# Reading an Interface Residue by Residue: A Two-Helix Face Against a Streptococcal Nucleotidyltransferase Domain

The target is a nucleotidyltransferase domain-containing protein from Streptococcus, possibly one domain of a longer chain. Enzymes of this family transfer nucleotide groups onto other molecules.

Target sequence: MVYAIEEIKDKIQPIAEKYKLPIVYLFGSYARNEADDESDIDIAVSVQDLDITGFELLDLEAEIKSSFSVPVDFLVVEDIELGKSPIAIQVKKNFEKEKVKLYETGSVRKRLLLS

The binder is a 72-residue miniprotein.

Starting design: QIPNYIFYNILKVISQLKKGEEVTSITFNFFLDSLAIILDEEKFETASKELSRFYRGGKSEEMLEAILEIMQ

Modelled complex:
């Protein structure tokens, strides 16, 4: 089974709203439009300016994983940005190259002509 | 000073070890990065060497005990 990106967005939106996440990204093979039946869904959530605990992040991860019938990899964007190990650096390079926005709170496209 | 989310990777590794689940190399390395933020440099260097030996050796019970001692 391979999800369409729009299906992934639809499942993520209510969870992101519940936890008040500022942004959620997709990366990996789904973001590259190269997913197959063996592919995991690679998701990274931002917690910028949230007072979210590690326990709440475990709950969030579980809730996201339970929404899909394929394996989900779950990362925190701020971990990726600050990671120092060689593995973390490689994850960061791939993430920045591949990331696709699934959700963004408070995002209002400013109309250059009217607003 | 330490954001609450920093403990996520530590709690995740503890949970996975208790449940007998695999700790992936990506998770393990983010876990070490979190410890580097929480611990002073000397304690981190000692802890990371010991935890890395347990991780490479598949010593899940020893790794869990070491993490719990660090966190008290």
């Amino acid at each position: 089974m391979v999800y369409a990106i729009e299906e992934i967005k639809d499942k993520i939106q209510p969870i992101a709203e519940k936890y008040k996440l500022p942004i959620v990204y997709l990366f990996g093979s789904y973001a590259r439009n190269e997913a197959d039946d063996e592919s995991d869904i690679d998701i990274a959530v931002s917690v910028q300016d949230l007072d979210i605990t590690g326990f709440e992040l475990l709950d969030l991860e579980a809730e996201i994983k339970s929404s899909f019938s394929v394996p989900v990899d779950f990362l925190v964007v701020e971990d990726i940005e600050l990671g120092k190990s060689p593995i973390a650096i490689q994850v960061k390079k791939n993430f920045e190259k591949e990331k696709v926005k699934l959700y963004e709170t408070g995002s209002v496209r400013k109309r250059l002509l009217l607003s | 000073q330490i954001p609450n989310y920093i403990f996520y990777n530590i709690l995740k590794v503890i949970s996975q070890l208790k449940k007998g689940e695999e700790v992936t190399s990506i998770t393990f390395n983010f876990f070490l990065d979190s410890l580097a933020i929480i611990l002073d440099e000397e304690k981190f260097e000692t802890a990371s060497k010991e935890l890395s030996r347990f991780y490479r050796g598949g010593k899940s019970e020893e790794m869990l005990e070491a993490i719990l001692e660090i966190m008290q």

Structures and outcomes alike are computed, not measured: a model predicts each interface and scores it, and real binding remains unknown.

In the starting model, two binder helices lie against the target. On helix 1, Asn4 hydrogen-bonds to target Asp51, and Tyr5 rests against Val47, Val76 and Glu78. Tyr8 sits among Leu57, Leu58, Phe74 and Val76 while hydrogen-bonding to Glu61. Asn9 hydrogen-bonds to Asp79, Leu11 covers Gly54 and Phe55, and Lys12 forms a salt bridge with Glu61, though Lys65 is close by.

On helix 2, Ile26 touches target Val91, Asn29 meets Ser85 and Ile87, and Phe30 lies against Leu75, Asp79, Ile80 and Ala88. Asp33 contacts Gly83 and hydrogen-bonds to the backbone of Lys84. This design is the first template. Each step makes three replacements in the current template, so an outcome belongs to the set, not to any one member.

## L11Y + S25F + D33S

Replacing Leu11, Ser25 and Asp33 together with Tyr, Phe and Ser is inferior by the score, and by a wide margin. Tyr11 keeps Leu11's contacts with target Gly54 and Phe55 and adds Leu58. Phe25 gains Ile87, which Ser25 only grazed. Ser33, however, keeps neither the Gly83 contact nor the hydrogen bond to Lys84. Nearby, Asn29 loses Ser85 and Phe30 loses Ala88. A likely reason is that the short, uncharged serine cannot do the work of Asp33. The starting design remains the template.

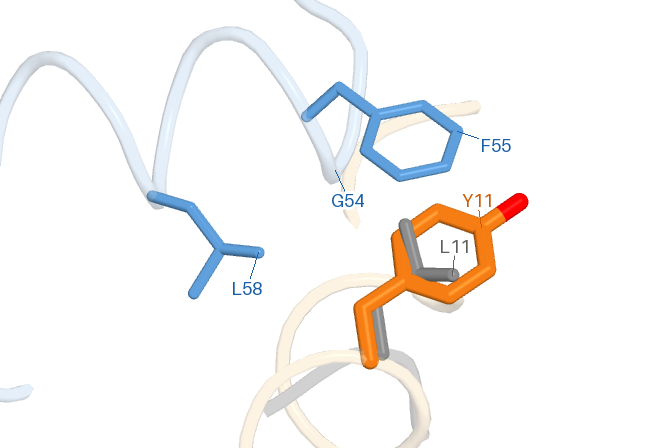
Close-up of L11Y beside target residues Gly54, Phe55 and Leu58, with the old side chain gray, the new one orange and the target blue. These views use one predicted model apiece and draw its polar contacts as dashes; the discussion ignores those that don't recur across predictions.

## Y5F + L11Y + I26K

With Phe at 5, Tyr at 11 and Lys at 26, the design scores above the template, a clear gain. Phe5 keeps Tyr5's contacts with target Val47, Val76 and Glu78 and adds Leu82, although the backbone hydrogen bond with Ile52 is absent from this model. Tyr11 again reaches Leu58. Lys26 gives up Ile26's contact with Val91, but forms a salt bridge with Asp73 and touches Ile87. Asp33 also gains hydrogen bonds to Ser85. The new charge pair at Asp73 plausibly helps, though the three replacements cannot be separated. All three carry forward in the new template.

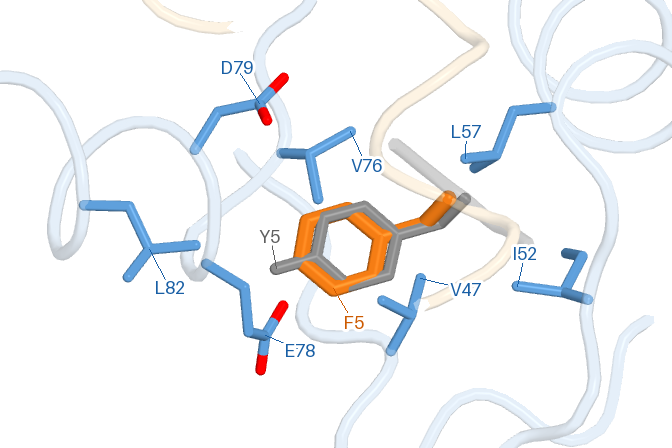
Close-up of Y5F with target residues Val47, Ile52, Leu57, Val76, Glu78, Asp79 and Leu82.

## F7H + N29Q + F30M

Changing Phe7 to His, Asn29 to Gln and Phe30 to Met is computed to be strongly unfavorable. Position 7 lies at the edge of the interface, near target Gly54, and His7 changes little there. Gln29 keeps Asn29's contact with Ile87. The large change is at 30: Phe30 touches Leu75, Asp79, Ile80, Ala88 and Val91, whereas Met30 holds only Leu75. Tyr8 also loses Val76. Methionine probably fails to replace the broad aromatic surface of Phe30. The template stays the same.

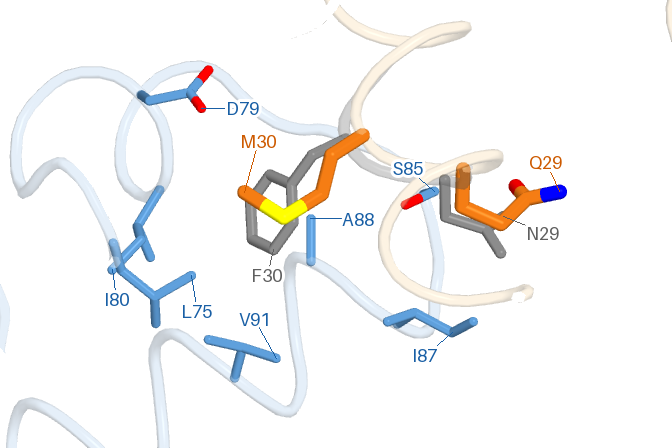
Close-up of F30M and N29Q with target residues Leu75, Asp79, Ile80, Ser85, Ile87, Ala88 and Val91.

## F7A + Y11F + K12N

Here Ala replaces Phe7, Phe replaces Tyr11 and Asn replaces Lys12, and predicted affinity decreases sharply. Ala7 remains at the margin near target Gly54. Phe11 keeps Gly54 and Phe55 but not Leu58. Asn12 still touches Leu58, yet Lys12's salt bridge with Glu61 is gone, along with its unfavorable closeness to Lys65. Asn4 also shifts its hydrogen bond from Asp51 to the backbone of Ile52. Asparagine carries no charge to pair with Glu61, which may account for part of the loss. The set is dropped.

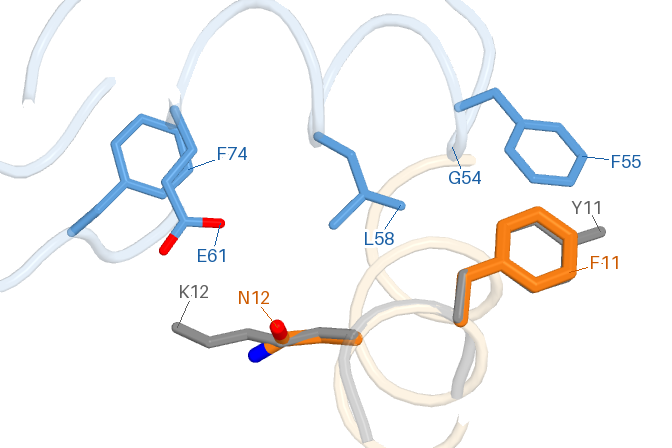
Close-up of Y11F and K12N with target residues Gly54, Phe55, Leu58, Glu61 and Phe74.

## Y8L + K12V + D33F

Leu at 8, Val at 12 and Phe at 33 make the modelled interaction much weaker. In the template, Tyr8 combines contacts with target Leu57, Leu58, Phe74 and Val76 with a hydrogen bond to Glu61; Lys12 pairs with Glu61; and Asp33 hydrogen-bonds around Lys84 and Ser85. The model does not settle on a reliable placement for the new design, so its contacts cannot be read. All three replacements remove polar or charged groups, which may be why. The template is kept.

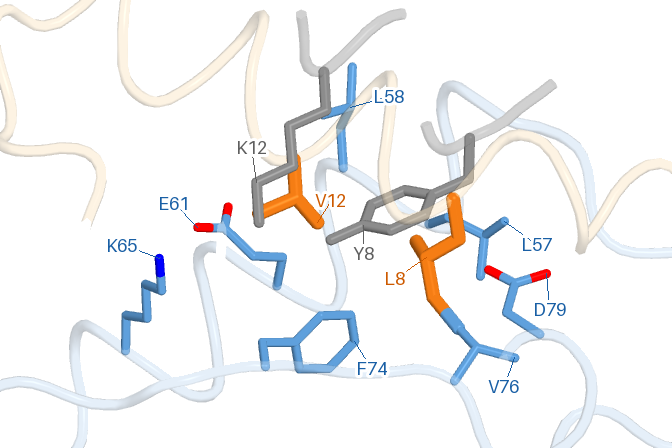
Close-up of Y8L and K12V with target residues Leu57, Leu58, Glu61, Lys65, Phe74, Val76 and Asp79.

## N4K + K12W + K26E

Putting Lys at 4, Trp at 12 and Glu at 26 is far inferior by the score. Lys4 looks good in isolation: it forms a salt bridge with target Asp51 and also touches Thr53. Trp12 covers Leu58 and Glu61 but cannot form Lys12's salt bridge. Glu26 touches Ile87 and Val91, but now sets a negative charge near Asp73, where Lys26 had a positive one. That reversal from attraction to repulsion is a plausible cause, although Trp12 may contribute. The template does not change.

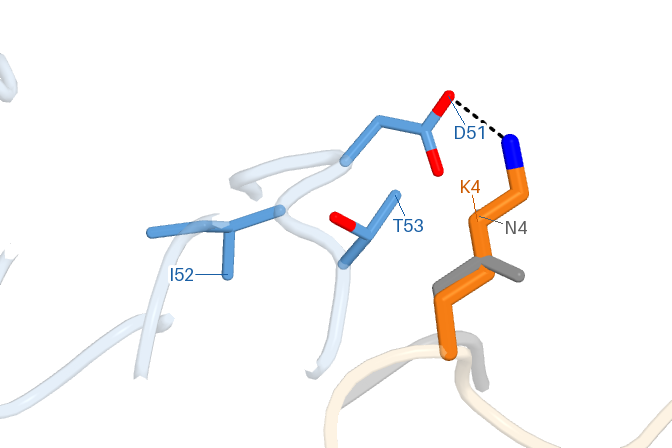
Close-up of N4K with target residues Asp51, Ile52 and Thr53.

## Y11L + N29Y + F31M

Leu at 11, Tyr at 29 and Met at 31 together bring a clear increase in predicted affinity. Leu11, the residue of the starting design, keeps target Gly54 and Phe55 and releases Leu58. Tyr29 holds Asn29's contact with Ile87 and adds Ser85. Position 31 has no steady target contact before or after. The larger aromatic side chain at 29 is a reasonable source of the gain, but the set does not prove it. This design becomes the template, with Leu11, Tyr29 and Met31.

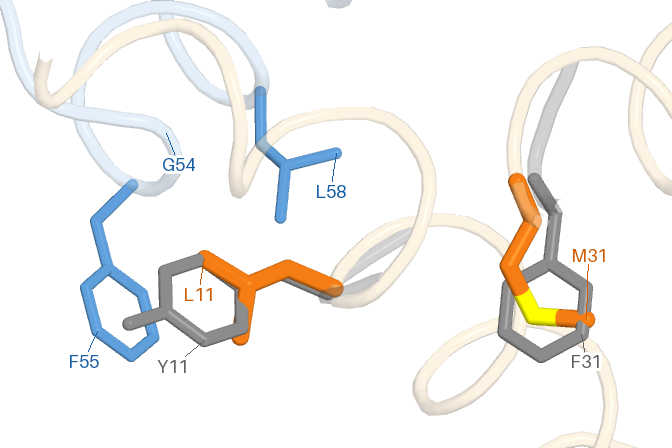
Close-up of Y11L and F31M with target residues Gly54, Phe55 and Leu58.

## L11I + K26M + Y29R

Ile at 11, Met at 26 and Arg at 29 score far below the template. Ile11 keeps target Gly54 and Phe55 and even adds Leu58. Met26 still touches Leu75, but loses Ile87 and the salt bridge with Asp73. Arg29 keeps Ile87 and gives up Ser85. Farther along helix 2, Phe30 loses Val91 and Asp33 loses its hydrogen bonds to Ser85. Uncharged methionine cannot pair with Asp73, a probable part of the cost. The template stands.

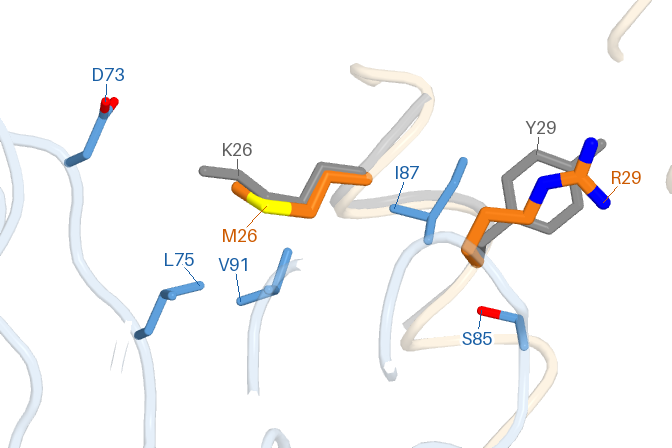
Close-up of K26M and Y29R with target residues Asp73, Leu75, Ser85, Ile87 and Val91.

## F5L + F30V + D33E

With Leu at 5, Val at 30 and Glu at 33, the result is computed to be heavily unfavorable. Leu5 keeps target Glu78 and gains Val76 and Asp79, but loses Val47, Leu82 and the backbone hydrogen bond with Ile52. Val30 merely grazes Asp79, where Phe30 touched five residues. Glu33 preserves all of Asp33's listed contacts. Valine is probably too small to fill the space of Phe30. The template is retained.

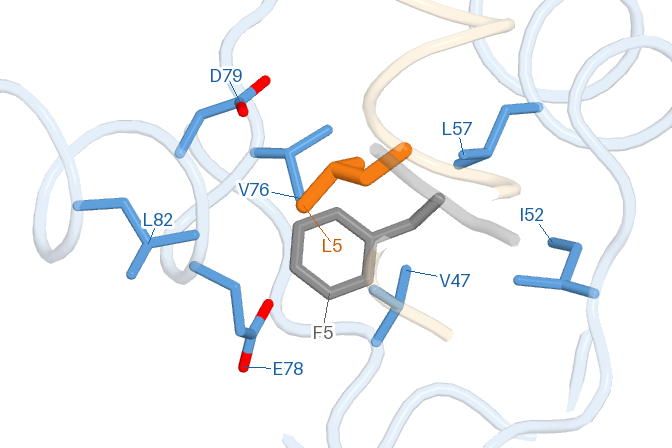
Close-up of F5L with target residues Val47, Ile52, Leu57, Val76, Glu78, Asp79 and Leu82.

## F5W + D33M + I37W

Trp at 5, Met at 33 and Trp at 37 make the modelled interaction much weaker. Trp5 actually touches more of the target than Phe5, adding Ile52, Leu57, Val76 and Asp79, though it loses Leu82. Met33 contacts Leu82 and Gly83 without any of Asp33's hydrogen bonds. Trp37 loses the contact that Ile37 made with Leu82. Methionine's lack of a carboxylate offers one explanation, and the wider contact of Trp5 does not compensate. The template is unchanged.

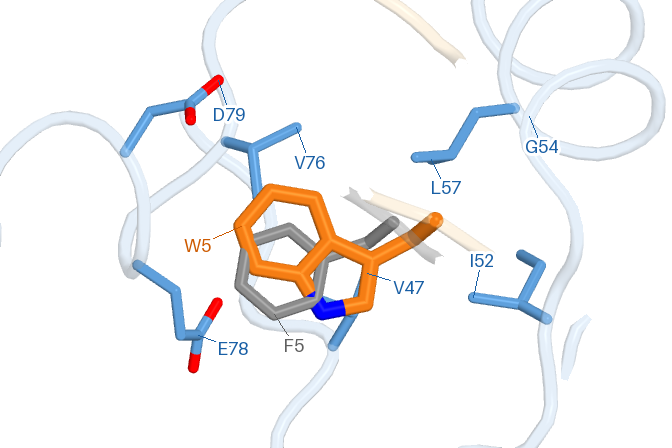
Close-up of F5W with target residues Val47, Ile52, Gly54, Leu57, Val76, Glu78 and Asp79.

## F5Y + S25P + F30A

Restoring Tyr at 5 while placing Pro at 25 and Ala at 30 is inferior by a large margin. Tyr5 keeps target Val47, Glu78 and the backbone hydrogen bond with Ile52, but not Leu82. Pro25, like Ser25, only skims Ile87. Ala30 has no steady contact at all, and Asp33 loses its hydrogen bonds to Ser85. The small alanine presumably leaves the space under Phe30 unfilled. None of the three is adopted.

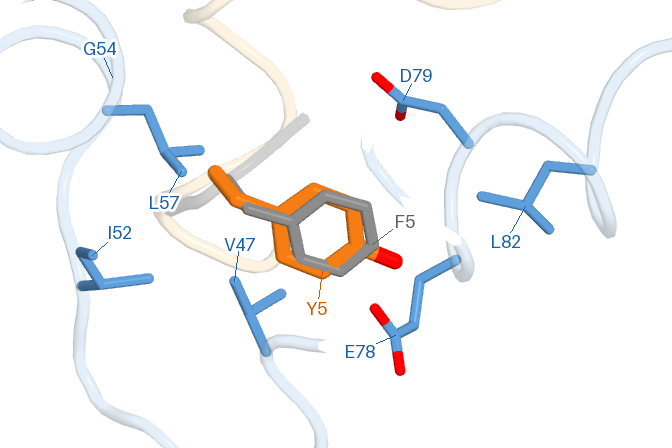
Close-up of F5Y with target residues Val47, Ile52, Gly54, Leu57, Glu78, Asp79 and Leu82.

## F5L + L11I + D33E

Leu at 5, Ile at 11 and Glu at 33 lead to a large drop in predicted affinity, this time with Phe30 intact. Leu5 again trades target Val47, Leu82 and the Ile52 backbone bond for Val76 and Asp79. Ile11 adds Leu58, and Glu33 keeps the hydrogen bonds of Asp33. Asn4 gives up Asp51 for the backbone of Ile52, while Tyr8 loses Val76 and Lys26 loses Ile87. Leu5's missing aromatic ring may matter, but these contacts do not fully explain so large a loss. The template remains.

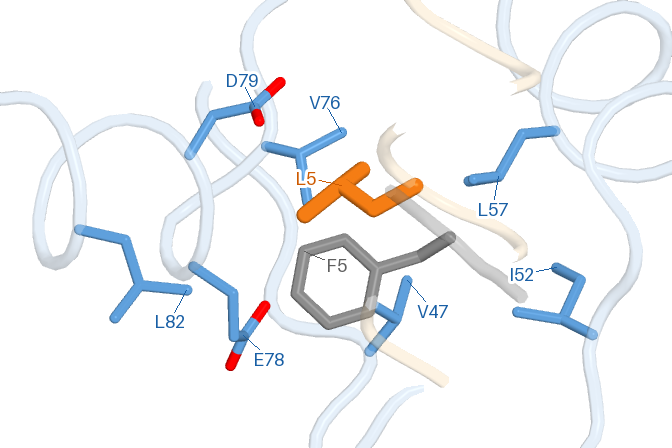
Close-up of F5L, from the set with L11I and D33E, with target residues Val47, Ile52, Leu57, Val76, Glu78, Asp79 and Leu82.

## K12Y + D33N + I37L

Tyr at 12, Asn at 33 and Leu at 37 score far below the template. Lys12 had its salt bridge with target Glu61, Asp33 its hydrogen bonds at Lys84 and Ser85, and Ile37 its contact with Leu82. No dependable arrangement emerges for the replacements, so their contacts remain unknown. Two charged side chains become neutral here, a possible reason for the loss. The template persists.

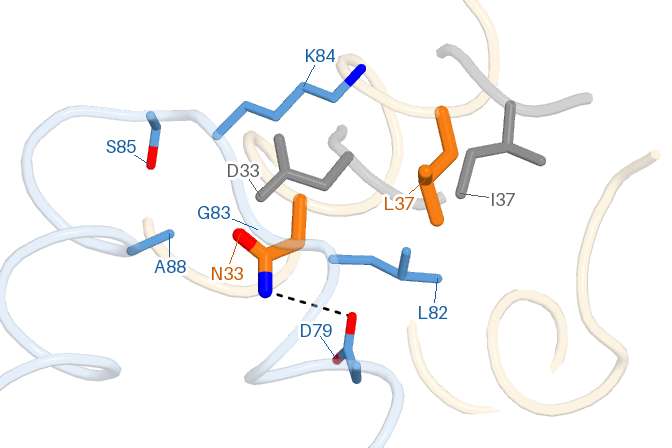
Close-up of D33N and I37L with target residues Asp79, Leu82, Gly83, Lys84, Ser85 and Ala88.

## F7Y + Y8H + F30V

Tyr at 7, His at 8 and Val at 30 are, as a set, strongly unfavorable by computation. Tyr7 has no steady contact. His8 comes close to matching Tyr8, keeping target Leu57, Leu58, Phe74 and the hydrogen bond to Glu61, and losing only Val76. Val30 loses every contact of Phe30, and Phe5 loses its backbone bond with Ile52. Valine's small size at 30 is the likelier problem, though His8 is not cleared. The template holds.

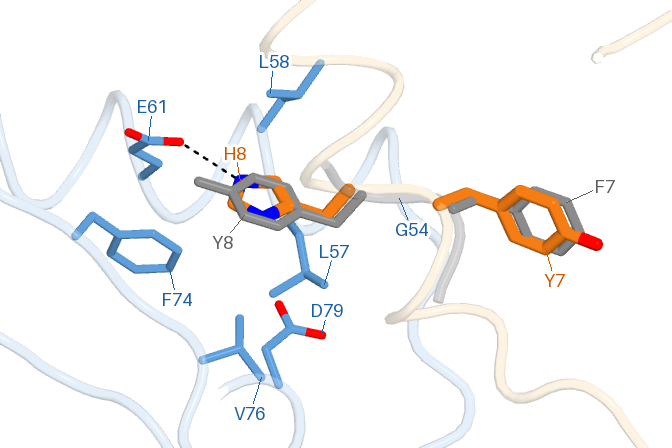
Close-up of Y8H and F7Y with target residues Gly54, Leu57, Leu58, Glu61, Phe74, Val76 and Asp79.

## Y8M + N9Y + K12V

Met at 8, Tyr at 9 and Val at 12 weaken the modelled interaction greatly. These positions cluster on helix 1, where Tyr8 and Lys12 both engage target Glu61 and Asn9 hydrogen-bonds to Asp79. The predicted placement is too uncertain to show what the new side chains touch. Neither Met8 nor Val12 can offer Glu61 a hydrogen bond or a positive charge, which may explain some of the loss. The template is preserved.

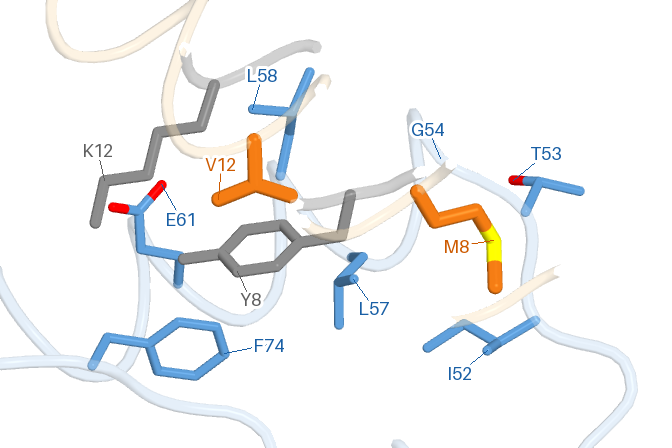
Close-up of Y8M and K12V with target residues Ile52, Thr53, Gly54, Leu57, Leu58, Glu61 and Phe74.

## K26L + Y29W + D33E

Leu at 26, Trp at 29 and Glu at 33 are much inferior by the score. Leu26 keeps target Leu75 and Ile87 and adds Val91, but has no salt bridge with Asp73. Trp29 reproduces Tyr29's contacts with Ser85 and Ile87. Glu33 retains the backbone hydrogen bonds at Lys84 and Ser85, but loses the other one to Ser85. The missing charge at 26 is a plausible contributor, since greasy contact there is not reduced. The template carries on.

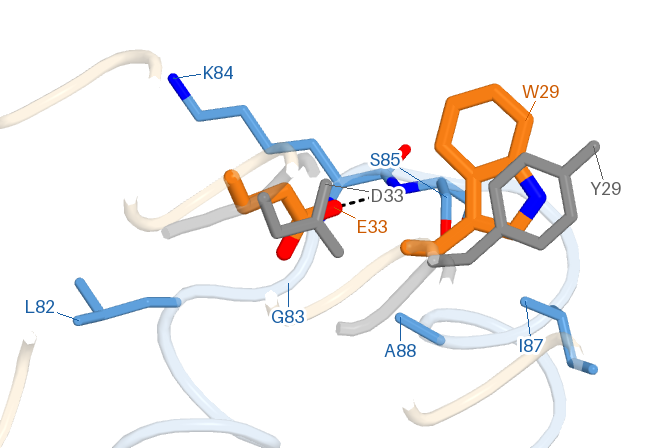
Close-up of D33E and Y29W with target residues Leu82, Gly83, Lys84, Ser85, Ile87 and Ala88.

## I6L + Y8L + L11A

Leu at 6, Leu at 8 and Ala at 11 sharply decrease predicted affinity. Leu6 stays peripheral, near target Asp79 and Leu82. Leu8 keeps Leu57 and Phe74 but loses Leu58, Val76 and the hydrogen bond to Glu61. Ala11 touches Phe55 and no longer Gly54. Both Leu8 and Ala11 are smaller than the residues they replace, so lost surface is a fair inference. The template is still the one with Tyr8 and Leu11.

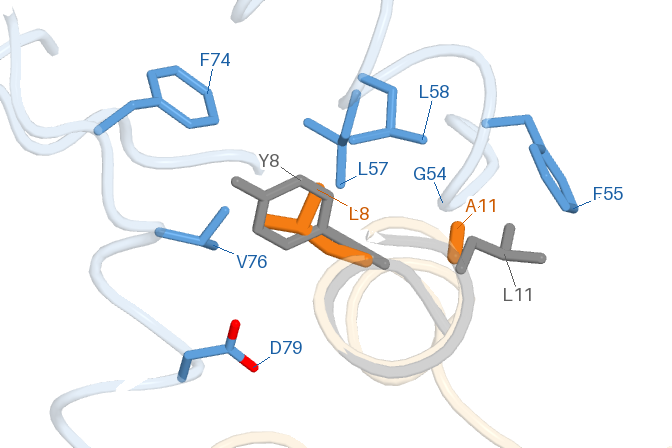
Close-up of Y8L and L11A with target residues Gly54, Phe55, Leu57, Leu58, Phe74, Val76 and Asp79.

## F5Y + F30S + D33E

Tyr at 5, Ser at 30 and Glu at 33 score far below the template. Phe30 is the broad hydrophobic contact of helix 2, touching target Leu75, Ile80, Ala88 and Val91 as well as Asp79. The model gives no trustworthy position for the new side chains. Serine is small and polar, a poor match for those greasy neighbors, and this may underlie the result. The template is not replaced.

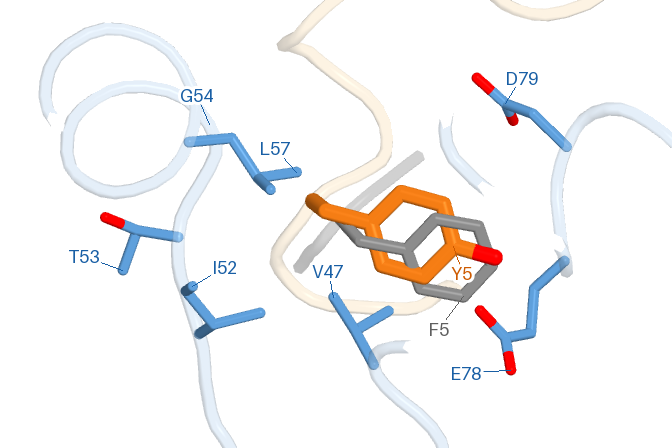
Close-up of F5Y, from the set with F30S and D33E, with target residues Val47, Ile52, Thr53, Gly54, Leu57, Glu78 and Asp79.

## Y8I + N9Y + F30R

Ile at 8, Tyr at 9 and Arg at 30 are computed to be highly unfavorable. The set alters Tyr8 and Asn9, which hydrogen-bond to target Glu61 and Asp79, and Phe30 on helix 2. Again the modelled complex is too unsure for its contacts to be interpreted. Arg30 would bring a charge to a largely hydrophobic patch, one possible reason among several. The template survives this step too.

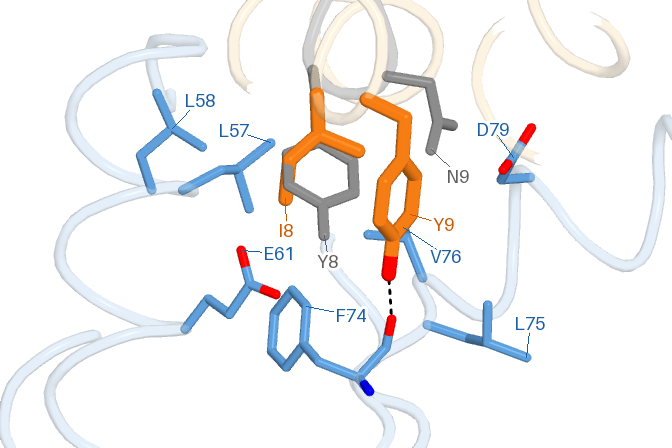
Close-up of Y8I and N9Y with target residues Leu57, Leu58, Glu61, Phe74, Leu75, Val76 and Asp79.

## The best design

The best design is the template set by Y11L + N29Y + F31M. It differs from the start by Y5F, I26K, N29Y and F31M, and is predicted to bind better than the start.

Final design: QIPNFIFYNILKVISQLKKGEEVTSKTFYFMLDSLAIILDEEKFETASKELSRFYRGGKSEEMLEAILEIMQ

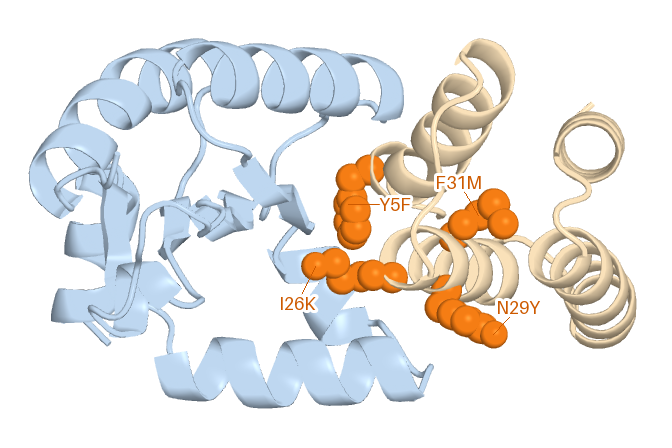
The whole final complex, with the target pale blue, the binder pale orange and the side chains that differ from the start as orange spheres.

## What this target wants from a binder

The predictions favor a hydrophobic face edged with well-placed charges. Because replacements always came in threes, each lesson below is a tendency, not a proof.

Position 30 wants Phe, set among target Leu75, Ile80, Ala88 and Val91. Met, Val, Ala, Ser and Arg all appear only in losing sets, and wherever contacts could be read, most or all of Phe30's were gone. Position 8 favors Tyr, which joins hydrophobic contact to a hydrogen bond with Glu61; Leu, Ile, Met and His all came in sets that fell.

Charge should complement the target. Lys12 faces Glu61 and Lys26 faces Asp73; neutral replacements at either position, and Glu at 26, accompany losses. At 33, Asp suits the stretch from Gly83 to Ser85. Glu can keep most of its contacts, yet every set containing it lost, for reasons the contacts leave open.

Phe at 5 and Tyr at 29 belong to the best design, but Trp29 keeps the same contacts as Tyr29, so its fault is unproven. Leu11 is adequate over Gly54 and Phe55. Tyr11 appears in both a losing and a winning set, and extra contact with Leu58 did not guarantee a gain. Asn4 and Asn9 supply polar contacts to Asp51 and Asp79; the evidence for keeping them is thinner.

What to avoid is shrinking Phe30, stripping the charges that face Glu61 and Asp73, or placing negative charge beside Asp73. Nor should added contact alone be trusted: several sets gained it in one place and still scored far lower.